# Antibody variants against a DUF3343 protein

The target was a DUF3343 domain-containing protein from Anaerotruncus colihominis: MTGYGVIAFESTHLAMQAERRLREAFPIAMMPTPRSITASCGISVRFSLADLDAVTEAMRSIGPDGGWQVHCL

The starting binder was an antibody Fv: VH: EVQLVQSGAEVKKPGSSVKVSCKASGGTFSTLLISWVRQAPGQGLEWMGVIMSSIGYINYAQKFQGRVTITADESTSTAYMELSSLRSEDTAVYYCARSDNEKFYTFGMAYWGQGTLVTVSS VL: NFMLTQPHSVSESPGKTVTISCTRSSGNIRIHGVQWYQQRPGSAPTTVIYDNTKRFSGVPDRFSGSIDSSSNSASLTISGLKTEDEADYYCQSEDSSNREEVFGGGTKLTVL

Predicted starting complex, target first:
Amino acid sequence: MTGYGVIAFESTHLAMQAERRLREAFPIAMMPTPRSITASCGISVRFSLADLDAVTEAMRSIGPDGGWQVHCL
Amino acid sequence: EVQLVQSGAEVKKPGSSVKVSCKASGGTFSTLLISWVRQAPGQGLEWMGVIMSSIGYINYAQKFQGRVTITADESTSTAYMELSSLRSEDTAVYYCARSDNEKFYTFGMAYWGQGTLVTVSS
Amino acid sequence: NFMLTQPHSVSESPGKTVTISCTRSSGNIRIHGVQWYQQRPGSAPTTVIYDNTKRFSGVPDRFSGSIDSSSNSASLTISGLKTEDEADYYCQSEDSSNREEVFGGGTKLTVL
């Protein structure tokens, strides 16, 4: 029942782009980057682990040059 | 229509503080990135910091760390920038700028306020 | 941290094309993003280009932005140059490691 996915980013540019694109297809929320995650950008995207594979695949299209990481918490 | 309306010009003594307001109309205020940028006479643009109040996100440029405080009042859709321990070098036009949270909020400085001149003189 | 380097000034005749460069000294410019702002004398900046290449609302299509990954640089190109394009132009990109935004030094465009 608990636990969620977090996308962390290398830049605010990519974080905002990802949020805009992902909210079209998934229930997501912006959040402060958890202290347990090392990332340059302090803004992260939370998503349901039920969507893990689909969100990860969407991110390959959104950020094809990298700069993002998916974490399961 | 998107508007950012800033408080009026101020004249300050060295060592004092100034607090500039920026009222943002349009959209959902708490989800905006509100940035502060200054420009000394004849100089370029200098980023000072940013707030997104919905998630408590605040960052300051290292140059201003310890002297700048950025806050927001969601009930009035108003952001504030306070700069303390003013010096003559702080004479500048101070701008607020906001993201676009409906269409293109992939960057933080889509729309700009009119600017607030702060003059620091003895 | 890094620098964004712009030429101090550029000039060109009405109707011609000008290109303003913006070189990022470190870190992949494409990932961090580039915005371009126009500032006419006495006025607040206005957004011209965002997310590397996208024109902001209301900006004429004679303004375009581009990225050259091999030189780690961005360019603002203005074709069909008009006298009202005379302004200062700033590029801006993110210093993600310091969680700051960085402006280039600005370029004064003079239209003869």

The site centred on a target helix running from Thr12 towards Glu24, with Glu10 and Ser11 just before it. Alongside lay a loop containing Ser40, Cys41 and Gly42, and a hydrophobic patch formed by strand residues Met30, Met31, Pro32 and Ile43. In the starting design, VH covered that patch and the body of the helix, while VL met the start of the helix and the nearby loops.

Antibody residues are marked VH or VL and numbered sequentially along each chain. All structures were computed, and each mutation's effect was inferred from a prediction of the interface, with nothing measured.

Design 1. VL p.Ile29Val and VL p.His32Phe were made together in CDR-L1, and the predicted effect was positive. VL His32 had only grazed target Ser11 and His13, whereas the phenylalanine rested against Glu10 and Ser11. VL position 29 made no lasting target contact in either form. Elsewhere, VL Asp51 gained a hydrogen bond to target Gln17, and VL Ser96 lost its bond to the Glu10 backbone. A better-seated loop may have helped, but neither mutation could be credited alone. This design became the current lead.

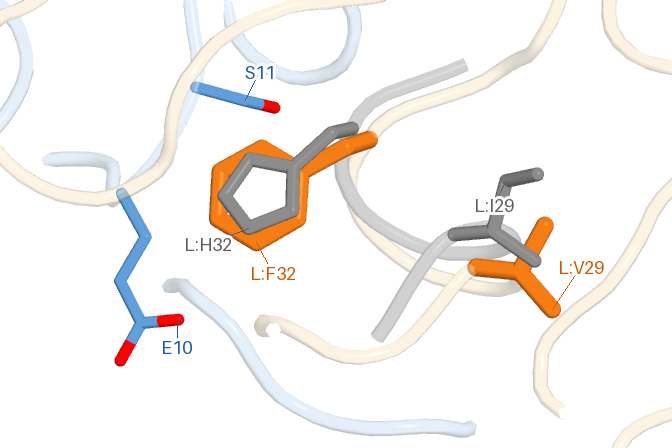
VL p.His32Phe and VL p.Ile29Val are shown with old side chains in gray, new ones in orange, and target Glu10 and Ser11 in blue. Only one of the repeated predictions is pictured each time, with dashes for its possible hydrogen bonds; the description keeps to bonds found in a majority of the models.

Design 2. VL p.Arg99His, in CDR-L3, was expected to enhance affinity and was carried forward. The arginine had hydrogen-bonded to the backbone of target Ala39 and Ser40. Histidine gave up those bonds but still lay against Ser40 and Cys41. No new contact explained the gain, although a shorter side chain may have fitted more easily beside this target loop.

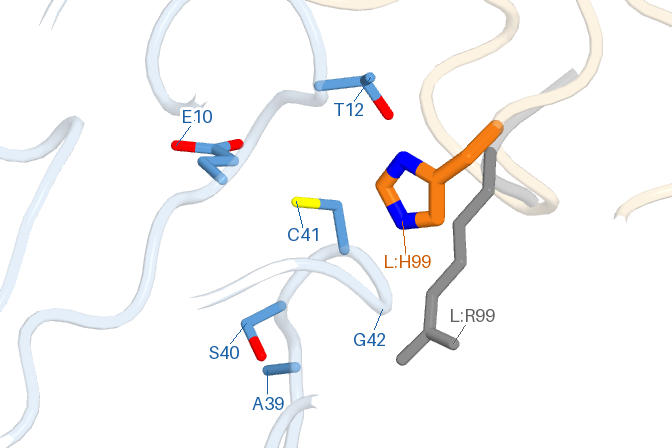
VL p.Arg99His is shown with target Glu10, Thr12 and Ala39 through Gly42.

Design 3. For VH p.Phe104Tyr with VH p.Phe107Gly, both in CDR-H3, the predicted effect was positive. VH Phe104 had skimmed target Arg20 and Glu24, while the tyrosine settled against Arg20 and Arg21, a polar surface that may suit its hydroxyl. Neighbouring VH Tyr105 gained contact with target His13 and Met16. VH position 107 had no stable target contact before or after, though glycine may have let the loop adjust. The separate contributions were unresolved, and both mutations entered the current lead.

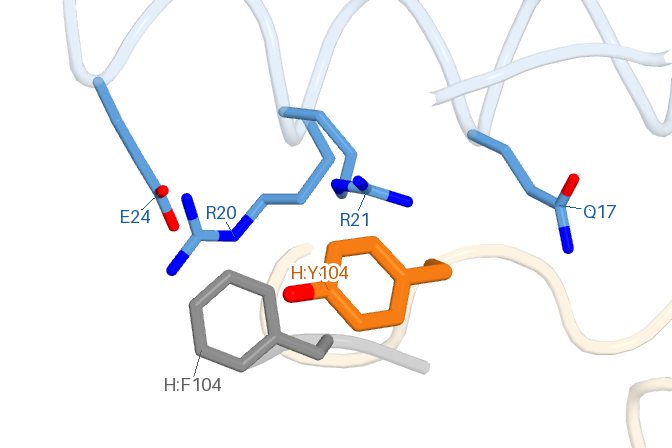
VH p.Phe104Tyr is shown with target Gln17, Arg20, Arg21 and Glu24.

Design 4. VL p.Glu94Leu, in CDR-L3, was expected to reduce affinity sharply and was dropped. The glutamate had sat against target Ser11 and Thr12, hydrogen-bonding to the Thr12 side chain and the backbone of Thr12 and His13. The first turn of a helix exposes backbone NH groups and carries a partial positive charge, which suits a carboxylate. Leucine cannot make such bonds, probably explaining why the antibody could no longer be placed reliably.

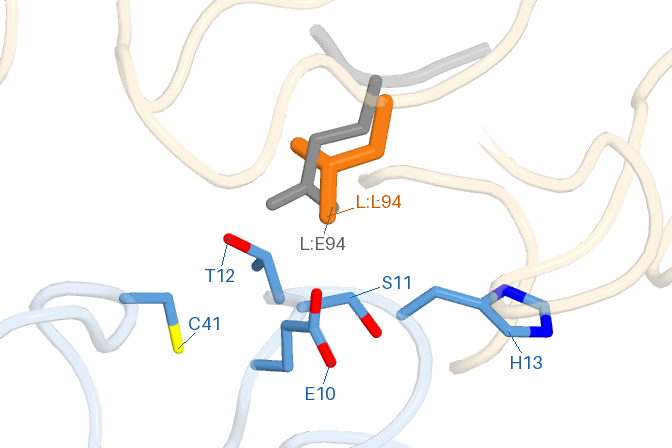
VL p.Glu94Leu is overlaid on the earlier pose, with target Glu10 through His13 and Cys41.

Design 5. Combining VH p.Ile55Phe with VL p.Glu94Asn had a strongly negative predicted effect, and neither was kept. VH Ile55, in CDR-H2, had nestled against target Met30, Met31 and Ile43, but the variant's placement was too uncertain to assign new contacts. Asparagine is shorter than glutamate and uncharged, so it plausibly failed to hold the start of the helix. Any cost from the bulkier phenylalanine could not be separated out.

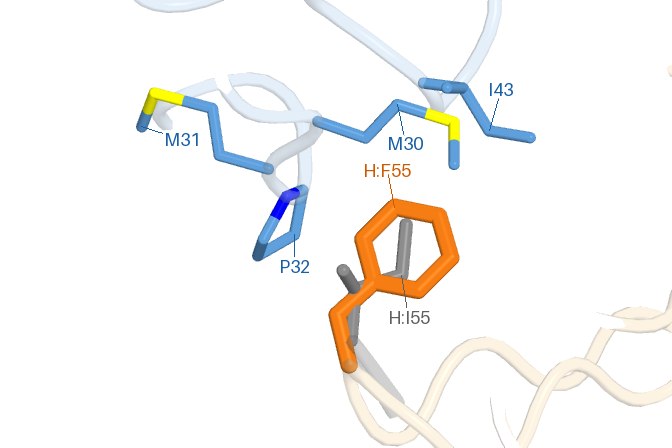
VH p.Ile55Phe is overlaid on the earlier pose, with target Met30, Met31, Pro32 and Ile43.

Design 6. VH p.Leu33Met and VL p.Glu94Leu together were expected to reduce affinity greatly. The antibody shifted, leaving VL Leu94 away from the start of the helix and in faint contact with target Ile28 and Ala29. VH residue 33, in CDR-H1, moved from target Met16 to Met31 and Pro32, and VH Met52 lost its hold on Met16 and Met30. VL Leu94 alone had already been very costly, so this said little about the methionine. The current lead stood.

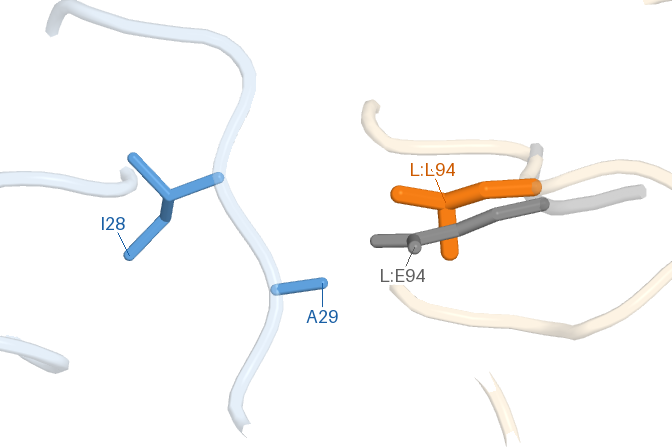
VL p.Glu94Leu is shown with target Ile28 and Ala29, the old binder overlaid on the new pose.

Design 7. VH p.Ile55Asn with VH p.Tyr104Phe left predicted affinity about the same, and the pair was not adopted. VH Asn55 traded hydrophobic packing for a hydrogen bond to the target Met30 backbone, while VH Phe104 only brushed Arg20 and Arg21. VH residues 100 to 102 gained hydrogen bonds to target Arg20 and Arg23, which may have offset the lost packing.

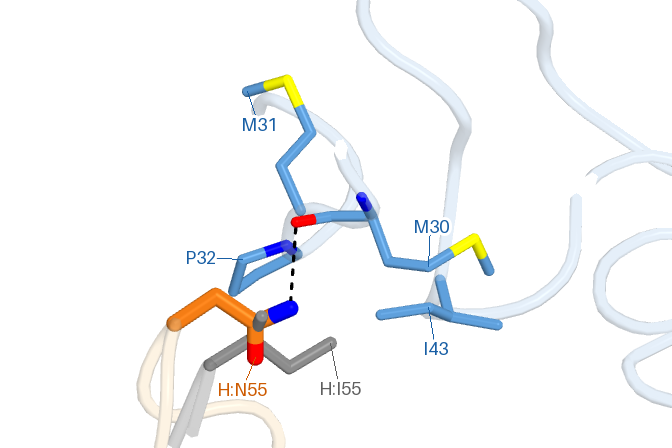
VH p.Ile55Asn is shown with target Met30, Met31, Pro32 and Ile43.

Design 8. The predicted effect of VL p.Phe32Asn was neutral, so the current lead kept phenylalanine. Packing against target Glu10 and Ser11 gave way to marginal contact with Ser11 and His13, much like that of the original histidine. The ring therefore seemed dispensable here, a reason for caution in crediting it with the gain in design 1.

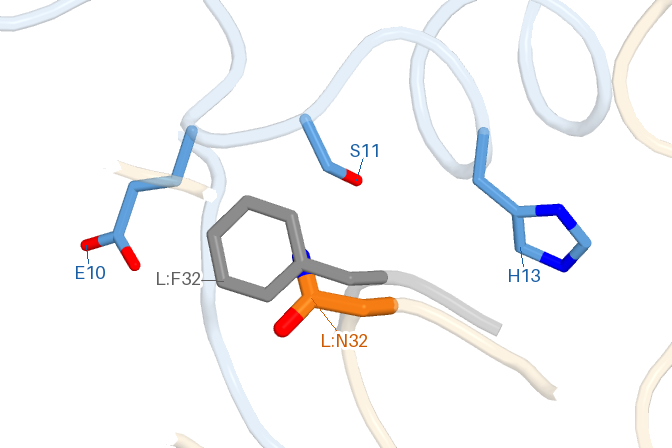
VL p.Phe32Asn is shown with target Glu10, Ser11 and His13.

Design 9. VH p.Tyr57Ile, in CDR-H2, was expected to leave affinity essentially unchanged and was set aside. The tyrosine had covered target Gly42 and Ile43, whereas isoleucine leaned on Pro32 in the same patch. CDR-H3 also gained hydrogen bonds to target Arg20 and Arg23. A smaller hydrophobic side chain apparently served about as well as the ring.

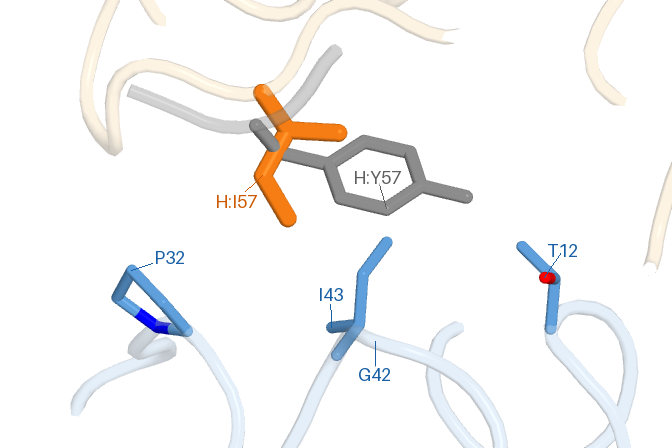
VH p.Tyr57Ile is shown with target Thr12, Pro32, Gly42 and Ile43.

Design 10. With VL p.Glu94Tyr, the predicted effect was strongly negative. The glutamate's bonds to target Thr12 and His13 disappeared, and the tyrosine lay against Ala29 in a shifted complex. VH Met52, Tyr104 and Tyr105 lost contact with target Met30, Arg21 and His13, respectively. A hydroxyl on a bulky neutral ring seemed a poor substitute for the carboxylate, and the mutation was discarded.

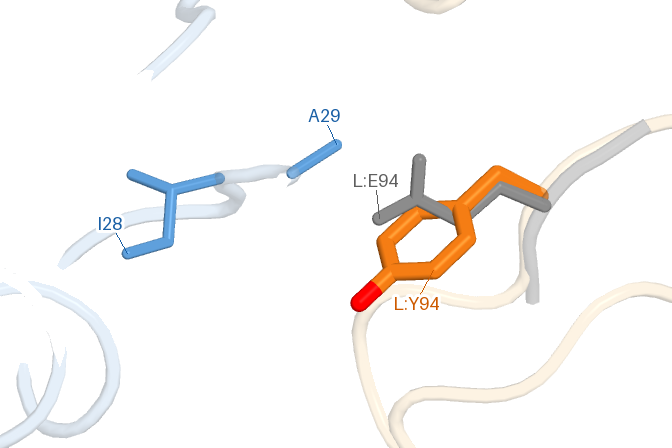
VL p.Glu94Tyr is shown with target Ile28 and Ala29, the old binder overlaid on the new pose.

Design 11. VH p.Asn101Val plus VL p.Glu94Tyr was expected to reduce affinity by a large margin, and neither was retained. The antibody took up a different orientation. VH Asn101 had bonded through its backbone to target Arg23, but the valine merely grazed Arg35, and VL Tyr94 again met Ala29. Losing the glutamate could account for the decline, leaving the valine's own effect unknown.

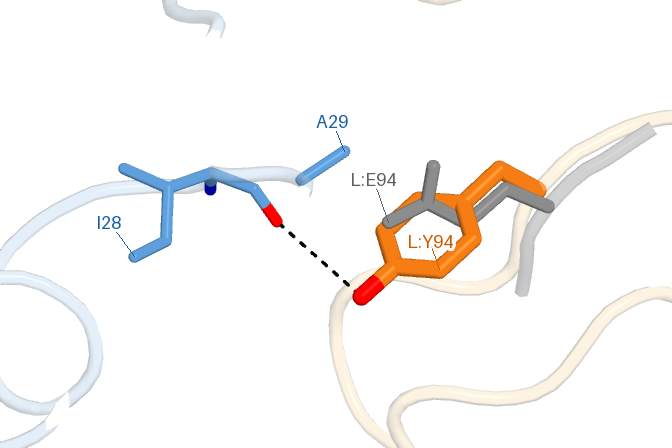
Target Ile28 and Ala29 are drawn beside VL p.Glu94Tyr, with the old binder overlaid on the new pose.

Design 12. Pairing VH p.Leu33Ile with VL p.His99Asn made little difference to predicted affinity, and the current lead stayed. VL His99 had rested on target Ser40 and Cys41, while asparagine hydrogen-bonded to the backbone of Glu10 and Cys41. VH Ile33, however, kept little of leucine's contact with target Met16. CDR-H3 contacts also changed, with VH Asn101 reaching target Met16 and Glu19 and VH Tyr104 leaving Arg21. Gains and losses may have cancelled.

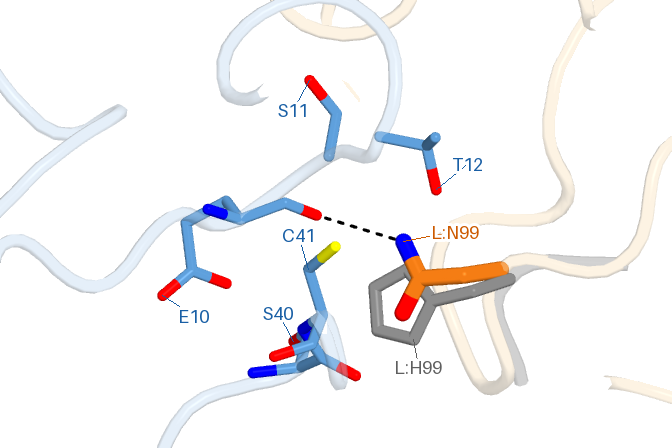
VL p.His99Asn is shown with target Glu10, Ser11, Thr12, Ser40 and Cys41.

Design 13. VH p.Asn101Glu and VL p.Phe32Asn together had a negative predicted effect and were not kept. The backbone hydrogen bond from VH position 101 switched from target Arg23 to Arg20. VL Asn32 again made only light contact, and VL Ile31 lost its interactions with target Glu10 and Ser11. Since VL Asn32 alone had been neutral, the new glutamate was the likelier cause, at least in this combination, perhaps through repulsion from target Glu19.

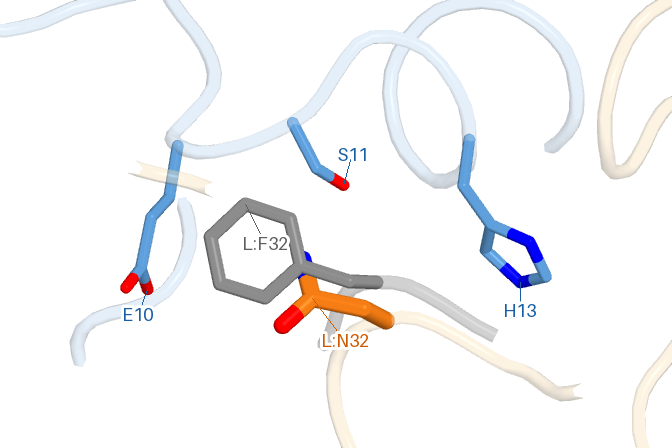
VL p.Phe32Asn is drawn beside target Glu10, Ser11 and His13.

Design 14. VH p.Ile55Asp with VH p.Tyr104Glu was expected to reduce affinity severely and was rejected. As the antibody shifted, VH Asp55 left the hydrophobic patch to hydrogen-bond with target Thr12 and the Gly42 backbone. VH Glu104 ended up at target Pro32, Pro34 and Arg35, away from the arginines that tyrosine had touched. VH Met52 and Tyr57 also lost packing. The cost of burying a charge on the patch was a plausible cause, but neither mutation was tested alone.

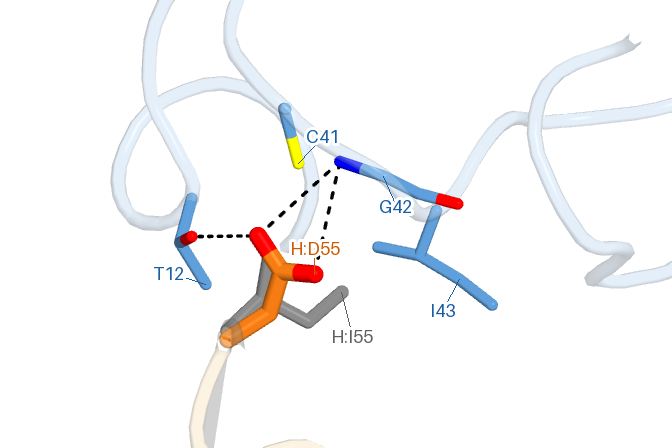
VH p.Ile55Asp is shown with target Thr12 and Cys41 through Ile43, the old binder overlaid on the new pose.

Design 15. For VH p.Tyr57Leu, the predicted effect was negligible, and tyrosine stayed. Leucine kept the contact with target Ile43 but not Gly42, while CDR-H3 gained hydrogen bonds to Arg20 and Arg23. As in design 9, this position seemed to accept a hydrophobic side chain without a ring.

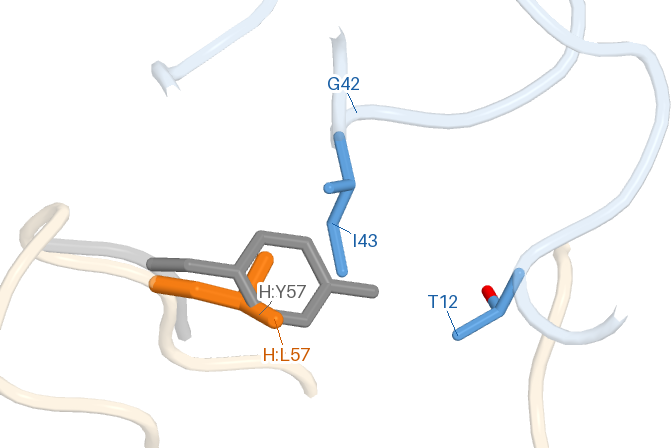
VH p.Tyr57Leu is shown with target Thr12, Gly42 and Ile43.

Design 16. VL p.His99Asn on its own was expected to enhance affinity and joined the current lead. Asparagine preserved histidine's packing against target Ser40 and Cys41, adding hydrogen bonds to Ser40 and to the backbone of Glu10 and Cys41. Its compact amide can both donate and accept bonds, which probably suited these loops. VH Lys103 also gained contact with target Glu24, although VH Tyr104 lost Arg21. The comparison suggested that VH Ile33 had masked this benefit in design 12.

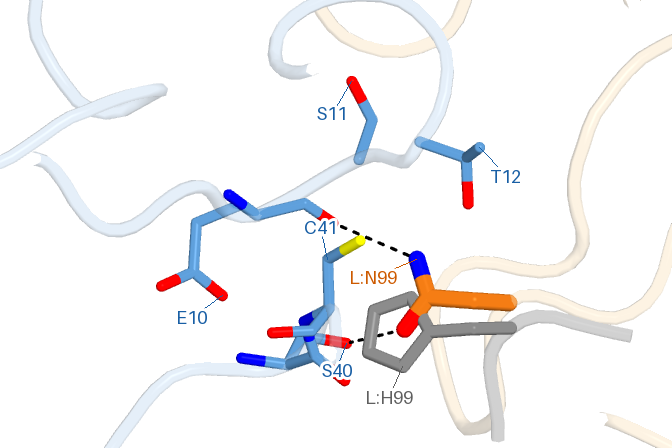
VL p.His99Asn is drawn among target Glu10, Ser11, Thr12, Ser40 and Cys41.

Design 16 was the best overall, with a confidently modelled interface and a large predicted improvement over the start. It carried VH p.Phe104Tyr and p.Phe107Gly, together with VL p.Ile29Val, p.His32Phe and p.Arg99Asn.

Its sequence was: VH: EVQLVQSGAEVKKPGSSVKVSCKASGGTFSTLLISWVRQAPGQGLEWMGVIMSSIGYINYAQKFQGRVTITADESTSTAYMELSSLRSEDTAVYYCARSDNEKYYTGGMAYWGQGTLVTVSS VL: NFMLTQPHSVSESPGKTVTISCTRSSGNVRIFGVQWYQQRPGSAPTTVIYDNTKRFSGVPDRFSGSIDSSSNSASLTISGLKTEDEADYYCQSEDSSNNEEVFGGGTKLTVL

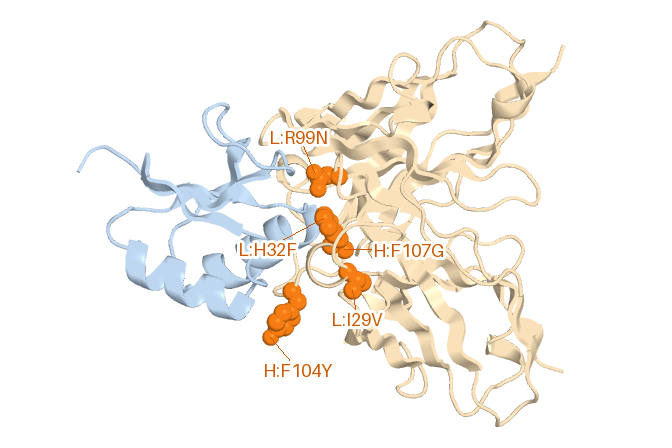
The whole final complex is shown with the target in pale blue, the binder in pale orange, and side chains that differ from the start as orange spheres.

Above all, the predictions favored glutamate at VL 94, bonded to target Thr12 and His13 at the start of the helix. Every design with leucine, asparagine or tyrosine there fared far worse. At VL 99, facing the target's Ser40 loop, they favored a compact polar side chain, with asparagine ahead of histidine and histidine ahead of arginine.

In VH, the favored interface placed hydrophobic Leu33, Met52 and Ile55 over target Met16 and the strand patch, while CDR-H3 offered its backbone to Arg20 and Arg23. VH Tyr104 with Gly107, and VL Val29 with Phe32, were supported only as pairs. There was room for tyrosine, isoleucine or leucine at VH 57, and for phenylalanine or asparagine at VL 32. Besides any loss of VL Glu94, the predictions argued against acidic residues at VH 55 and 104 together and, more tentatively, against glutamate at VH 101 and isoleucine at VH 33.